Target, mitochondrial cytochrome c oxidase subunit 5A: FGLLTFWLSSTLNVLCLTVALASRWYSHGREETDEEFDARWVTYFNKPDIDAWELRKGMNTLIGYDLVPEPKILDAALRACRRLNDLASAIRILEAVKDKAGPHKDIYPYVIQELRPTLDELGISTPEELGLDKL

Starting design, an 80-residue minibinder: SAEELLAFLRRLERYRRFLRRRLRDLREKRAAVLRRAGGGSPEAQAEIARYEQMMAMALKILADIDEEEAERIEEYLRSQ

The predicted pose of the binder on its target:
């Protein structure tokens, strides 16, 4: 009984780990490709008549994912903020990217550099340029 | 703890995935400029230089991630 219990427990542990890894893989691969995810969000924020509720809902949903959004998505979101004259939401998006990148890498500064032409075109200041990072 | 290390390594892999996608996109954008303009105009050269600078930044961050990963794994092994 002890050897059978040990074998079953060891087999169940390996099976549980395999199922957990497969579930994580299926959740990310089965639902959408990276390109489909990006396109869906670009389309969402590029809606010409997007309203403030839709903007905030999309932002909250996007921020909830455990990932750094691709610059094309951020570009669309920032343009939506400009169309609504909602610069507070634009700052919130940049702060969320900073949070997702963490204090741990130069990811946030890199993303800001990718977005620089967009930020300049739209006249959007970063939190750092507004002095908000001093707090 | 092994759980903290695994969470940290998963986070680094998400950053690597992001940066590798950025590198792929930048390489395609650079190639498109070369096809369109042949690289002769000052505007095309400036655009290519911007993409190359951003690729260099992404590569540096990837190298820093590799160093940090190695340091964190060594620290964990020393604590065992």

The site combined an acidic patch (Asp34, Glu35, Asp38), loops at Asp66–Glu70 and Gly102–His104, and a helix carrying Ile107, Tyr110 and Glu114. The binder's first helix brought arginines and aromatic rings to this surface, while its second lay along the target helix. Every structure and outcome here was computed, and none was measured in the lab.

## Candidate 1: L12Q+Y15K+R50F+E68L

The predicted effect of L12Q+Y15K+R50F+E68L on affinity was severely detrimental. No reliable pose emerged. In the starting design, binder Tyr15, Arg50 and Glu68 had hydrogen-bonded to the target's Lys100/Ala101 backbone, Glu114 backbone and His104, respectively, while Leu12 had no stable contact. Losing those bonds together may have been too much, but no single swap could be blamed.

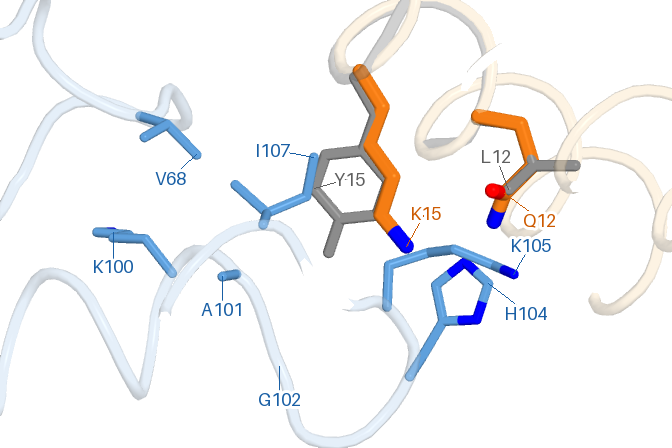
Y15K and L12Q overlaid on the earlier pose near target Lys100, His104 and Ile107, with old side chains gray, new ones orange and target residues blue. Dashes in these pictures mark polar contacts in a single prediction; a bond that most other predictions lack is treated as absent in the text.

## Candidate 2: D64L

For D64L, we'd have expected weaker binding than the incumbent's. Binder Asp64 had sat near the like-charged target Asp106, whereas leucine rested against His104 and the pose moved. That rearrangement may have cost more than removing the repulsion gained.

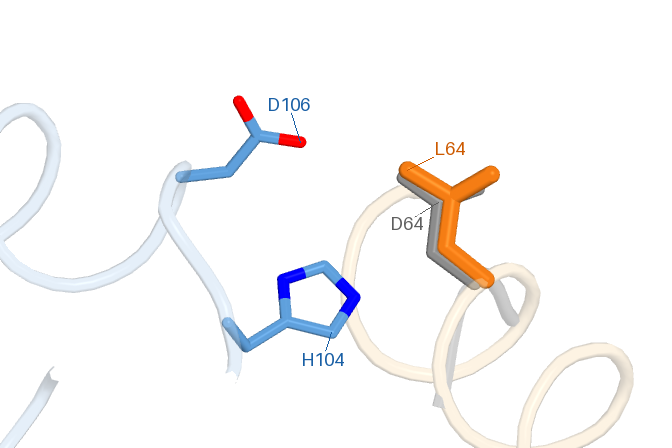
D64L with target His104 and Asp106, the old binder overlaid on the new pose.

## Candidate 3: R21N

Modelled binding deteriorated after R21N. Binder Arg21 had lain against target Asp34 and Glu70, forming salt bridges with Asp38 and Glu70. Asparagine managed only a hydrogen bond to Glu70, and binder Phe18 lost touch with target Tyr110. A short, neutral side chain seemed a poor match for this acidic patch.

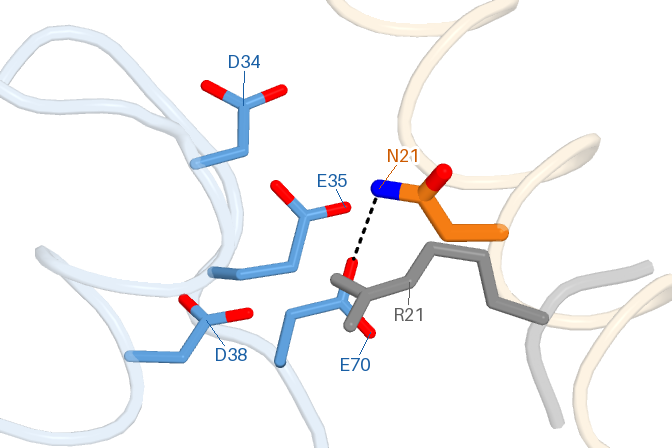
R21N among target Asp34, Glu35, Asp38 and Glu70.

## Candidate 4: R14Q

R14Q gave a binder predicted to be about as tight as the incumbent. Glutamine preserved binder Arg14's packing and backbone hydrogen bond with target Asp66, but gave up the salt bridge. The charge apparently contributed little here, and the starting design stayed in place.

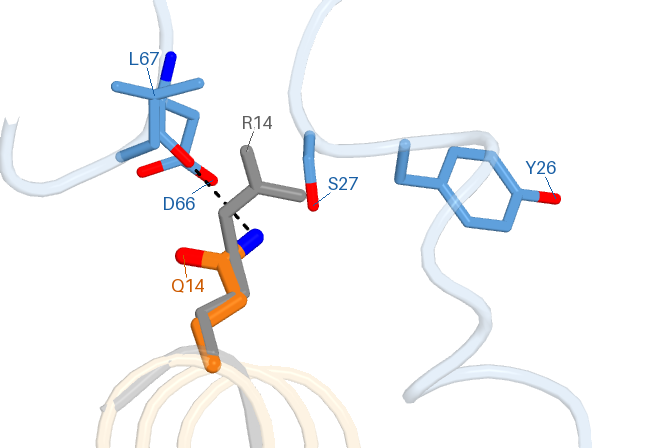
R14Q near target Asp66 and Leu67, the old binder overlaid on the new pose.

## Candidate 5: R10K

The computed consequence of R10K was preserved binding. Binder Arg10 had been close to the positively charged target Arg24, and lysine made no lasting contact. With little to gain or lose, the incumbent stood.

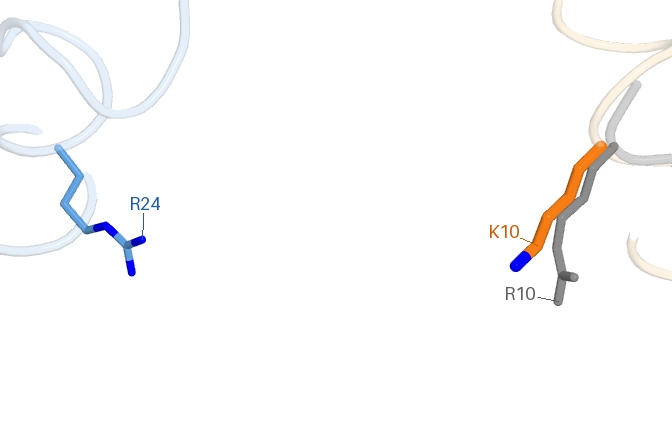
R10K beside target Arg24.

## Candidate 6: M57K

M57K's expected effect on affinity was strongly detrimental. Binder Met57 had nestled against target Tyr110 and Gln113, and with lysine the complex could not be placed with confidence. Burying a charge where methionine had covered an aromatic ring was a plausible cause.

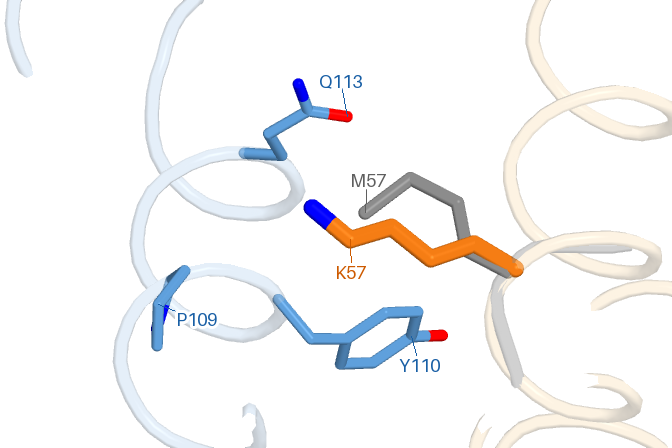
M57K overlaid on the earlier pose, with target Pro109, Tyr110 and Gln113.

## Candidate 7: I61Y

With I61Y, predicted binding was far weaker than the incumbent's. Binder Ile61 had fitted against target Asp106 and Tyr110, but the variant yielded no dependable arrangement. The larger ring probably lacked room between the helices.

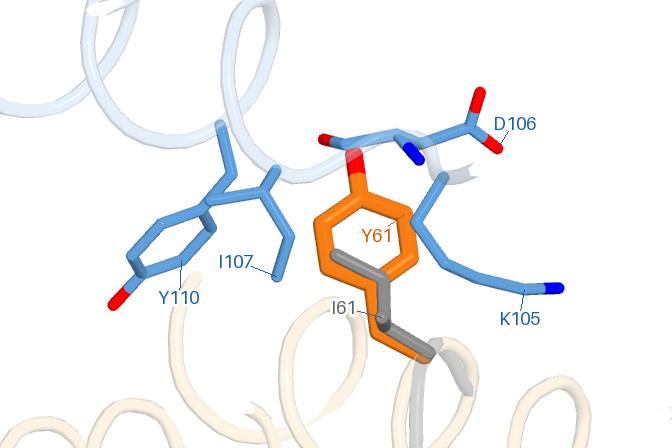
I61Y overlaid on the earlier pose, with target Asp106, Ile107 and Tyr110.

## Candidate 8: R14M

After R14M, computed binding improved greatly. Binder Arg14's contacts had centred on target Asp66. Methionine dropped the salt bridge and hydrogen bond but spread across Asp66, Leu67, Val68 and Lys100, while binder Arg11 picked up target Pro103. Since glutamine had removed the charge without benefit, flexible nonpolar packing was the likelier source of the gain. This became the incumbent.

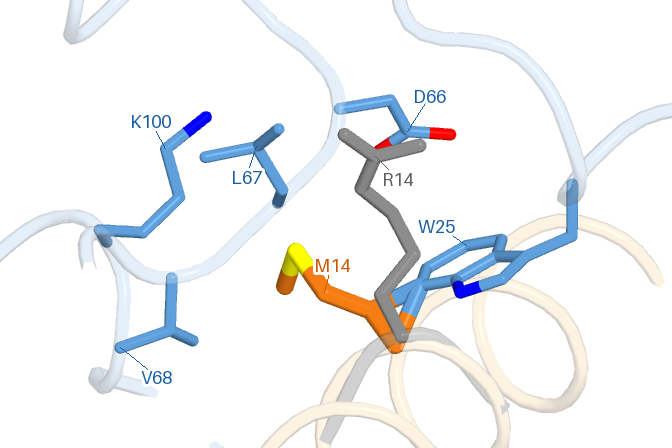
R14M with target Asp66, Leu67, Val68 and Lys100, the old binder overlaid on the new pose.

## Candidate 9: R21Y

R21Y made a looser binder than the incumbent, according to the prediction. Tyrosine retained binder Arg21's packing on target Asp34 and Glu70, but a hydrogen bond replaced the salt bridge to Asp38. Together with the asparagine result, this suggested that the positive charge mattered.

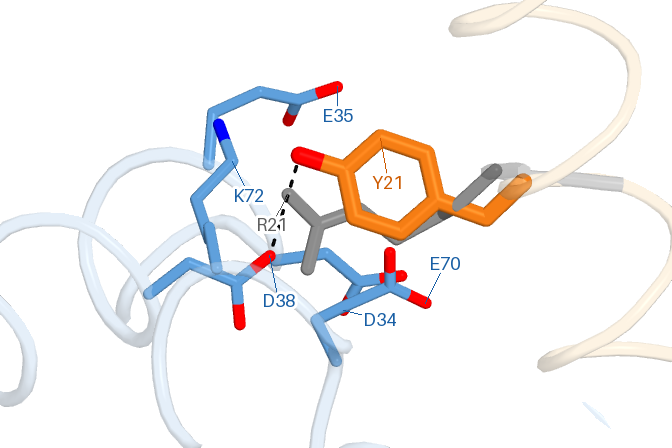
R21Y near target Asp34, Asp38 and Glu70.

## Candidate 10: Y15N

Y15N was predicted to preserve binding. Binder Tyr15 had touched target Val68, Ala101, His104 and Ile107 and hydrogen-bonded to the Lys100 backbone, whereas asparagine reached only Ile107. Binder Phe8 and Leu12 settled onto target Pro103, perhaps compensating. The ring looked dispensable, though the swap was not kept.

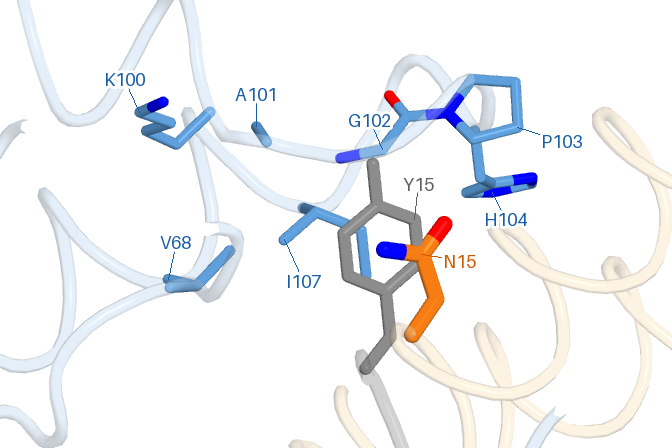
Y15N with target Val68, Ala101, His104 and Ile107.

## Candidate 11: E13A

No effect on affinity was expected from E13A. Binder Glu13 had lacked a consistent partner, and alanine met target Ala20. Binder Leu5, Leu9 and Tyr76 also picked up target residues near the N-terminus. These additions outside the main site brought no evident benefit, so Glu13 stayed.

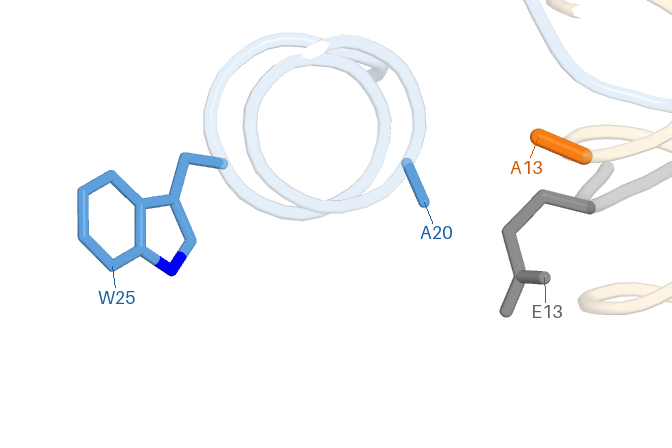
E13A near target Ala20 and Trp25.

## Candidate 12: M54L

For M54L, we'd have expected stronger binding than the incumbent's. Binder Leu54 touched target Tyr110, Gln113 and Glu114 just as methionine had, so the contacts did not explain the gain. The branched, less flexible leucine may simply have fitted better. It was carried forward alongside R14M.

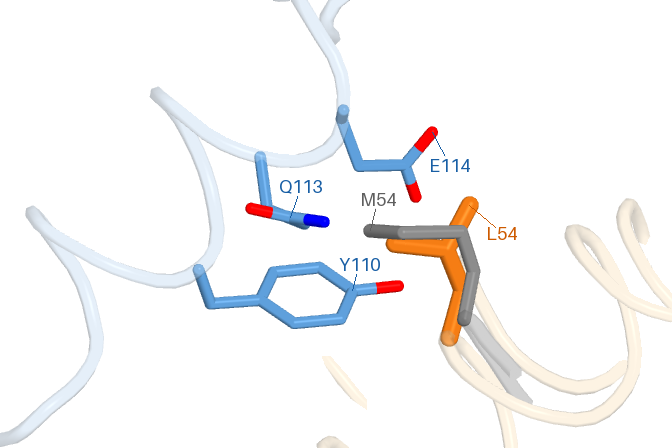
M54L against target Tyr110, Gln113 and Glu114.

## Candidate 13: D64K

Modelled binding remained comparable after D64K. Binder Lys64 turned the repulsion with target Asp106 into a salt bridge. Ion pairs often add little when they compete with water, which may have applied here. The incumbent was unchanged.

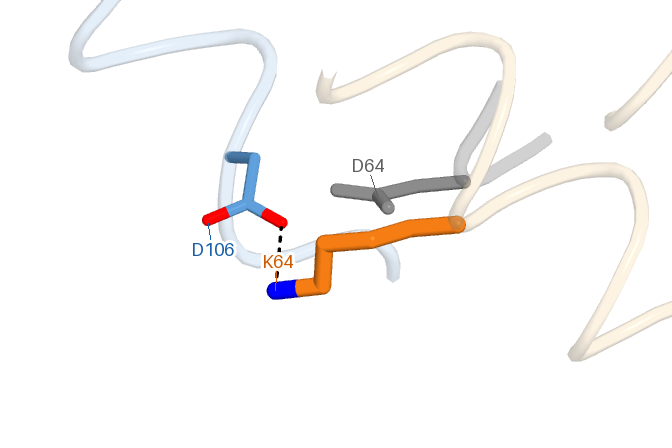
D64K beside target Asp106.

## Candidate 14: R10E

R10E produced a binder computed to be as tight as the incumbent. By now binder Arg10 had a salt bridge to target Asp66. Glutamate paired with target Arg24 instead and touched target Leu21, while binder Met14 lost target Val68. The exchanges seemingly balanced, and the swap was not adopted here.

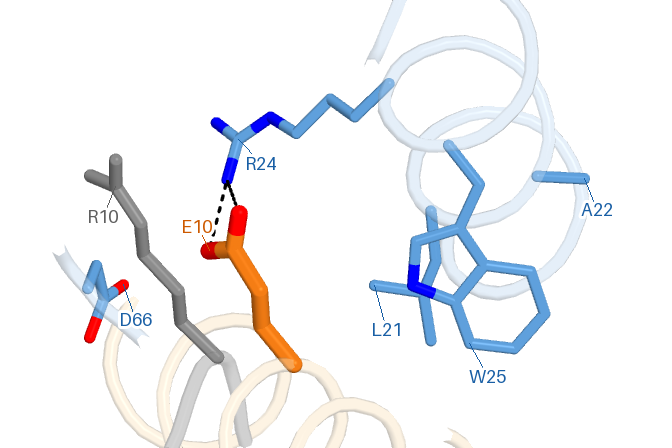
R10E with target Leu21, Arg24 and Asp66.

## Candidate 15: R10E+L12N+Y15L+D64K

The predicted consequence of R10E+L12N+Y15L+D64K was strengthened binding. In a shifted pose, binder Asn12 hydrogen-bonded to target His104, where leucine had had no steady partner. Binder Leu15 gave up tyrosine's backbone hydrogen bonds and packed against target Ala101, His104 and Ile107. On the binder, Lys64 paired with target Asp106, Glu10 had no lasting contact, and Phe8 and Arg11 gained contacts around target Lys100–His104.

R10E and D64K had each been neutral alone, which hinted at the other swaps or the combination, but nothing isolated the cause. All four entered the incumbent.

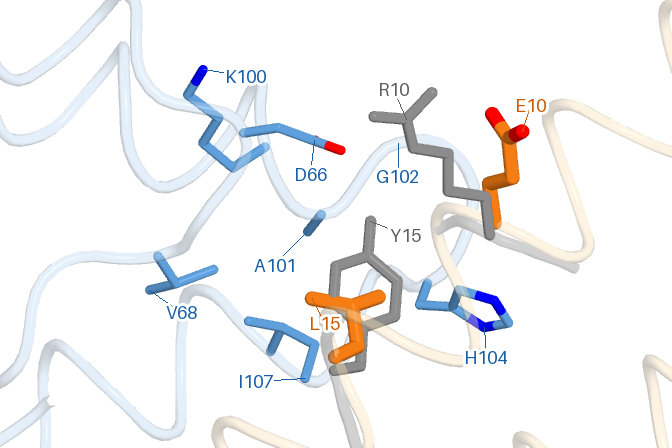
Y15L and R10E with target Asp66, Ala101, His104 and Ile107.

## Candidate 16: R17D+L19Y+R22N+Q53H

The modelled effect of R17D+L19Y+R22N+Q53H on affinity was highly detrimental. Binder Asp17 faced target Asp34 with a like charge where arginine had formed a salt bridge. Binder Asn22 offered hydrogen bonds in place of salt bridges to target Glu70 and Glu114. Binder Tyr19 kept leucine's contacts with target Ile107 and Tyr110, and binder His53 hydrogen-bonded to target Gln113, previously only grazed. The lost positive charges were the natural suspects, though the swaps were not tested separately.

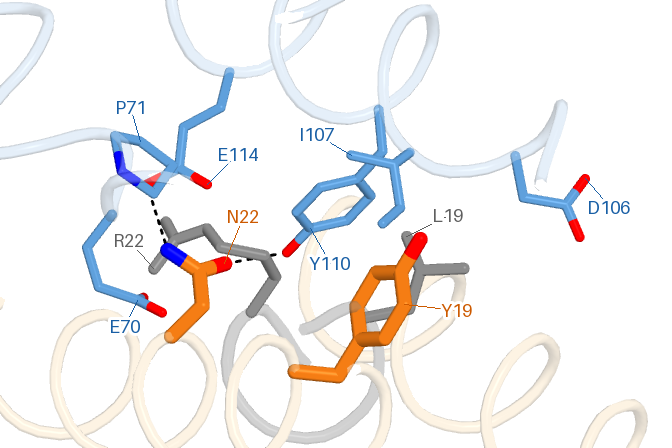
R22N and L19Y near target Glu70, Ile107, Tyr110 and Glu114.

## Candidate 17: L15D

With L15D, expected binding was weaker than the incumbent's. Aspartate still touched target His104 and Ile107 but lost Ala101, and binder Leu19 came off target Ile107. Asparagine had been tolerated here in an earlier design, so a charge beside nonpolar surface seemed a likelier problem than polarity alone.

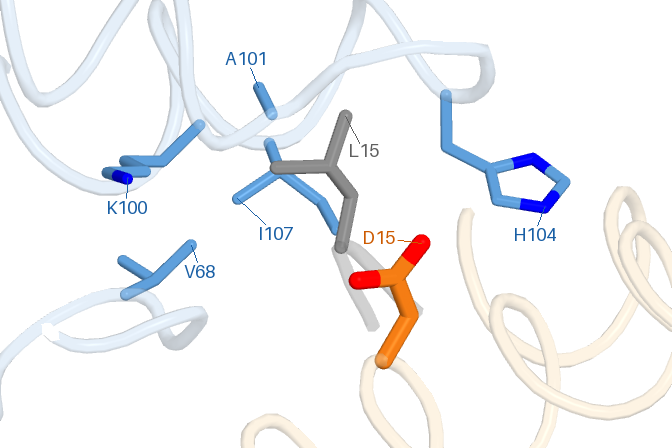
L15D with target Ala101, His104 and Ile107.

## Candidate 18: R22W

Predicted binding deteriorated sharply after R22W. Tryptophan covered target Pro71, Tyr110, Val111 and Glu114 but could not reproduce binder Arg22's salt bridges to Glu70 and Glu114. Binder Phe18 and Leu19 also lost their contacts with target Tyr110 and Ile107, respectively. The broader packing apparently could not make up for the missing charge and disturbed neighbours.

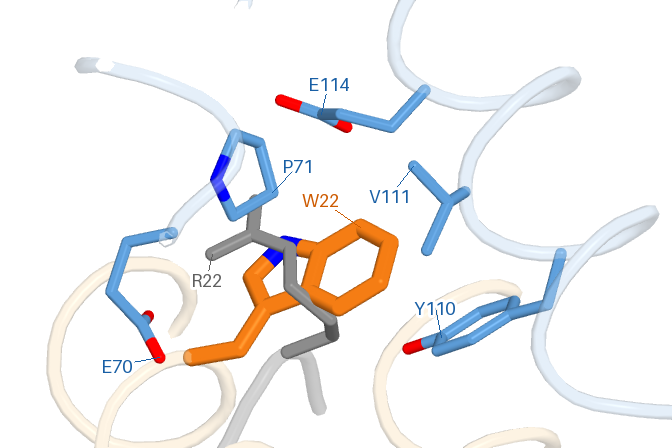
R22W among target Glu70, Pro71, Tyr110, Val111 and Glu114.

## Candidate 19: M14Y

M14Y gave a binder modelled as looser than the incumbent. Binder Met14 had by then rested only on target Leu67, and tyrosine added packing and a backbone hydrogen bond with Val68. However, the pose moved, separating binder Leu15 from target Ala101 and binder Phe18 from target Tyr110. The rigid ring may have won local contacts at the expense of the wider fit.

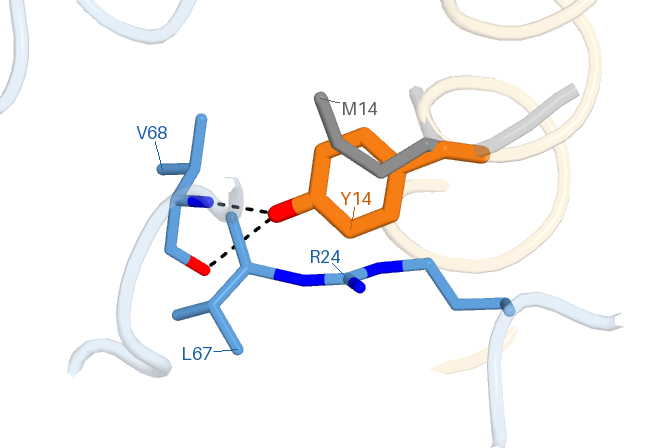
M14Y with target Arg24, Leu67 and Val68, the old binder overlaid on the new pose.

## What the predictions favored

The best design was candidate 15, carrying R10E+L12N+R14M+Y15L+M54L+D64K: SAEELLAFLERNEMLRRFLRRRLRDLREKRAAVLRRAGGGSPEAQAEIARYEQLMAMALKILAKIDEEEAERIEEYLRSQ

Its interface was modelled with confidence, and its predicted binding was far stronger than the starting design's.

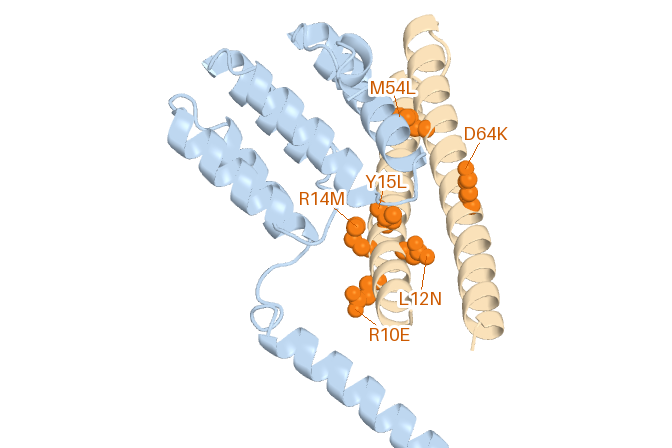
The final complex, with the target pale blue, the binder pale orange and side chains that differ from the start as orange spheres.

The predictions favored a snug nonpolar core around target Ile107 and Tyr110, built from binder Phe18, Leu19, Leu54, Met57, Ala58 and Ile61. Leucine beat methionine at 54, while lysine at 57 and tyrosine at 61 fared very badly. Against target Leu67, flexible methionine at binder position 14 did better than the charged, polar or aromatic alternatives. Binder position 15 accepted several uncharged side chains, with leucine in the best design.

Along the target's acidic side, the predictions favored keeping binder Arg21 and Arg22, and probably Arg17, although it was never changed alone. Binder Asn12 and Glu68 hydrogen-bonded to target His104, and binder Arg50 to the backbone of target Gln113 and Glu114, but their individual worth remained untested. Charge reversals at binder positions 10 and 64 did little alone, and leucine at 64 was unfavorable.

The swaps to avoid, on these predictions, were those that put charge against nonpolar surface, removed the arginines facing target Asp38, Glu70 and Glu114, or placed large rings where slimmer side chains already fitted.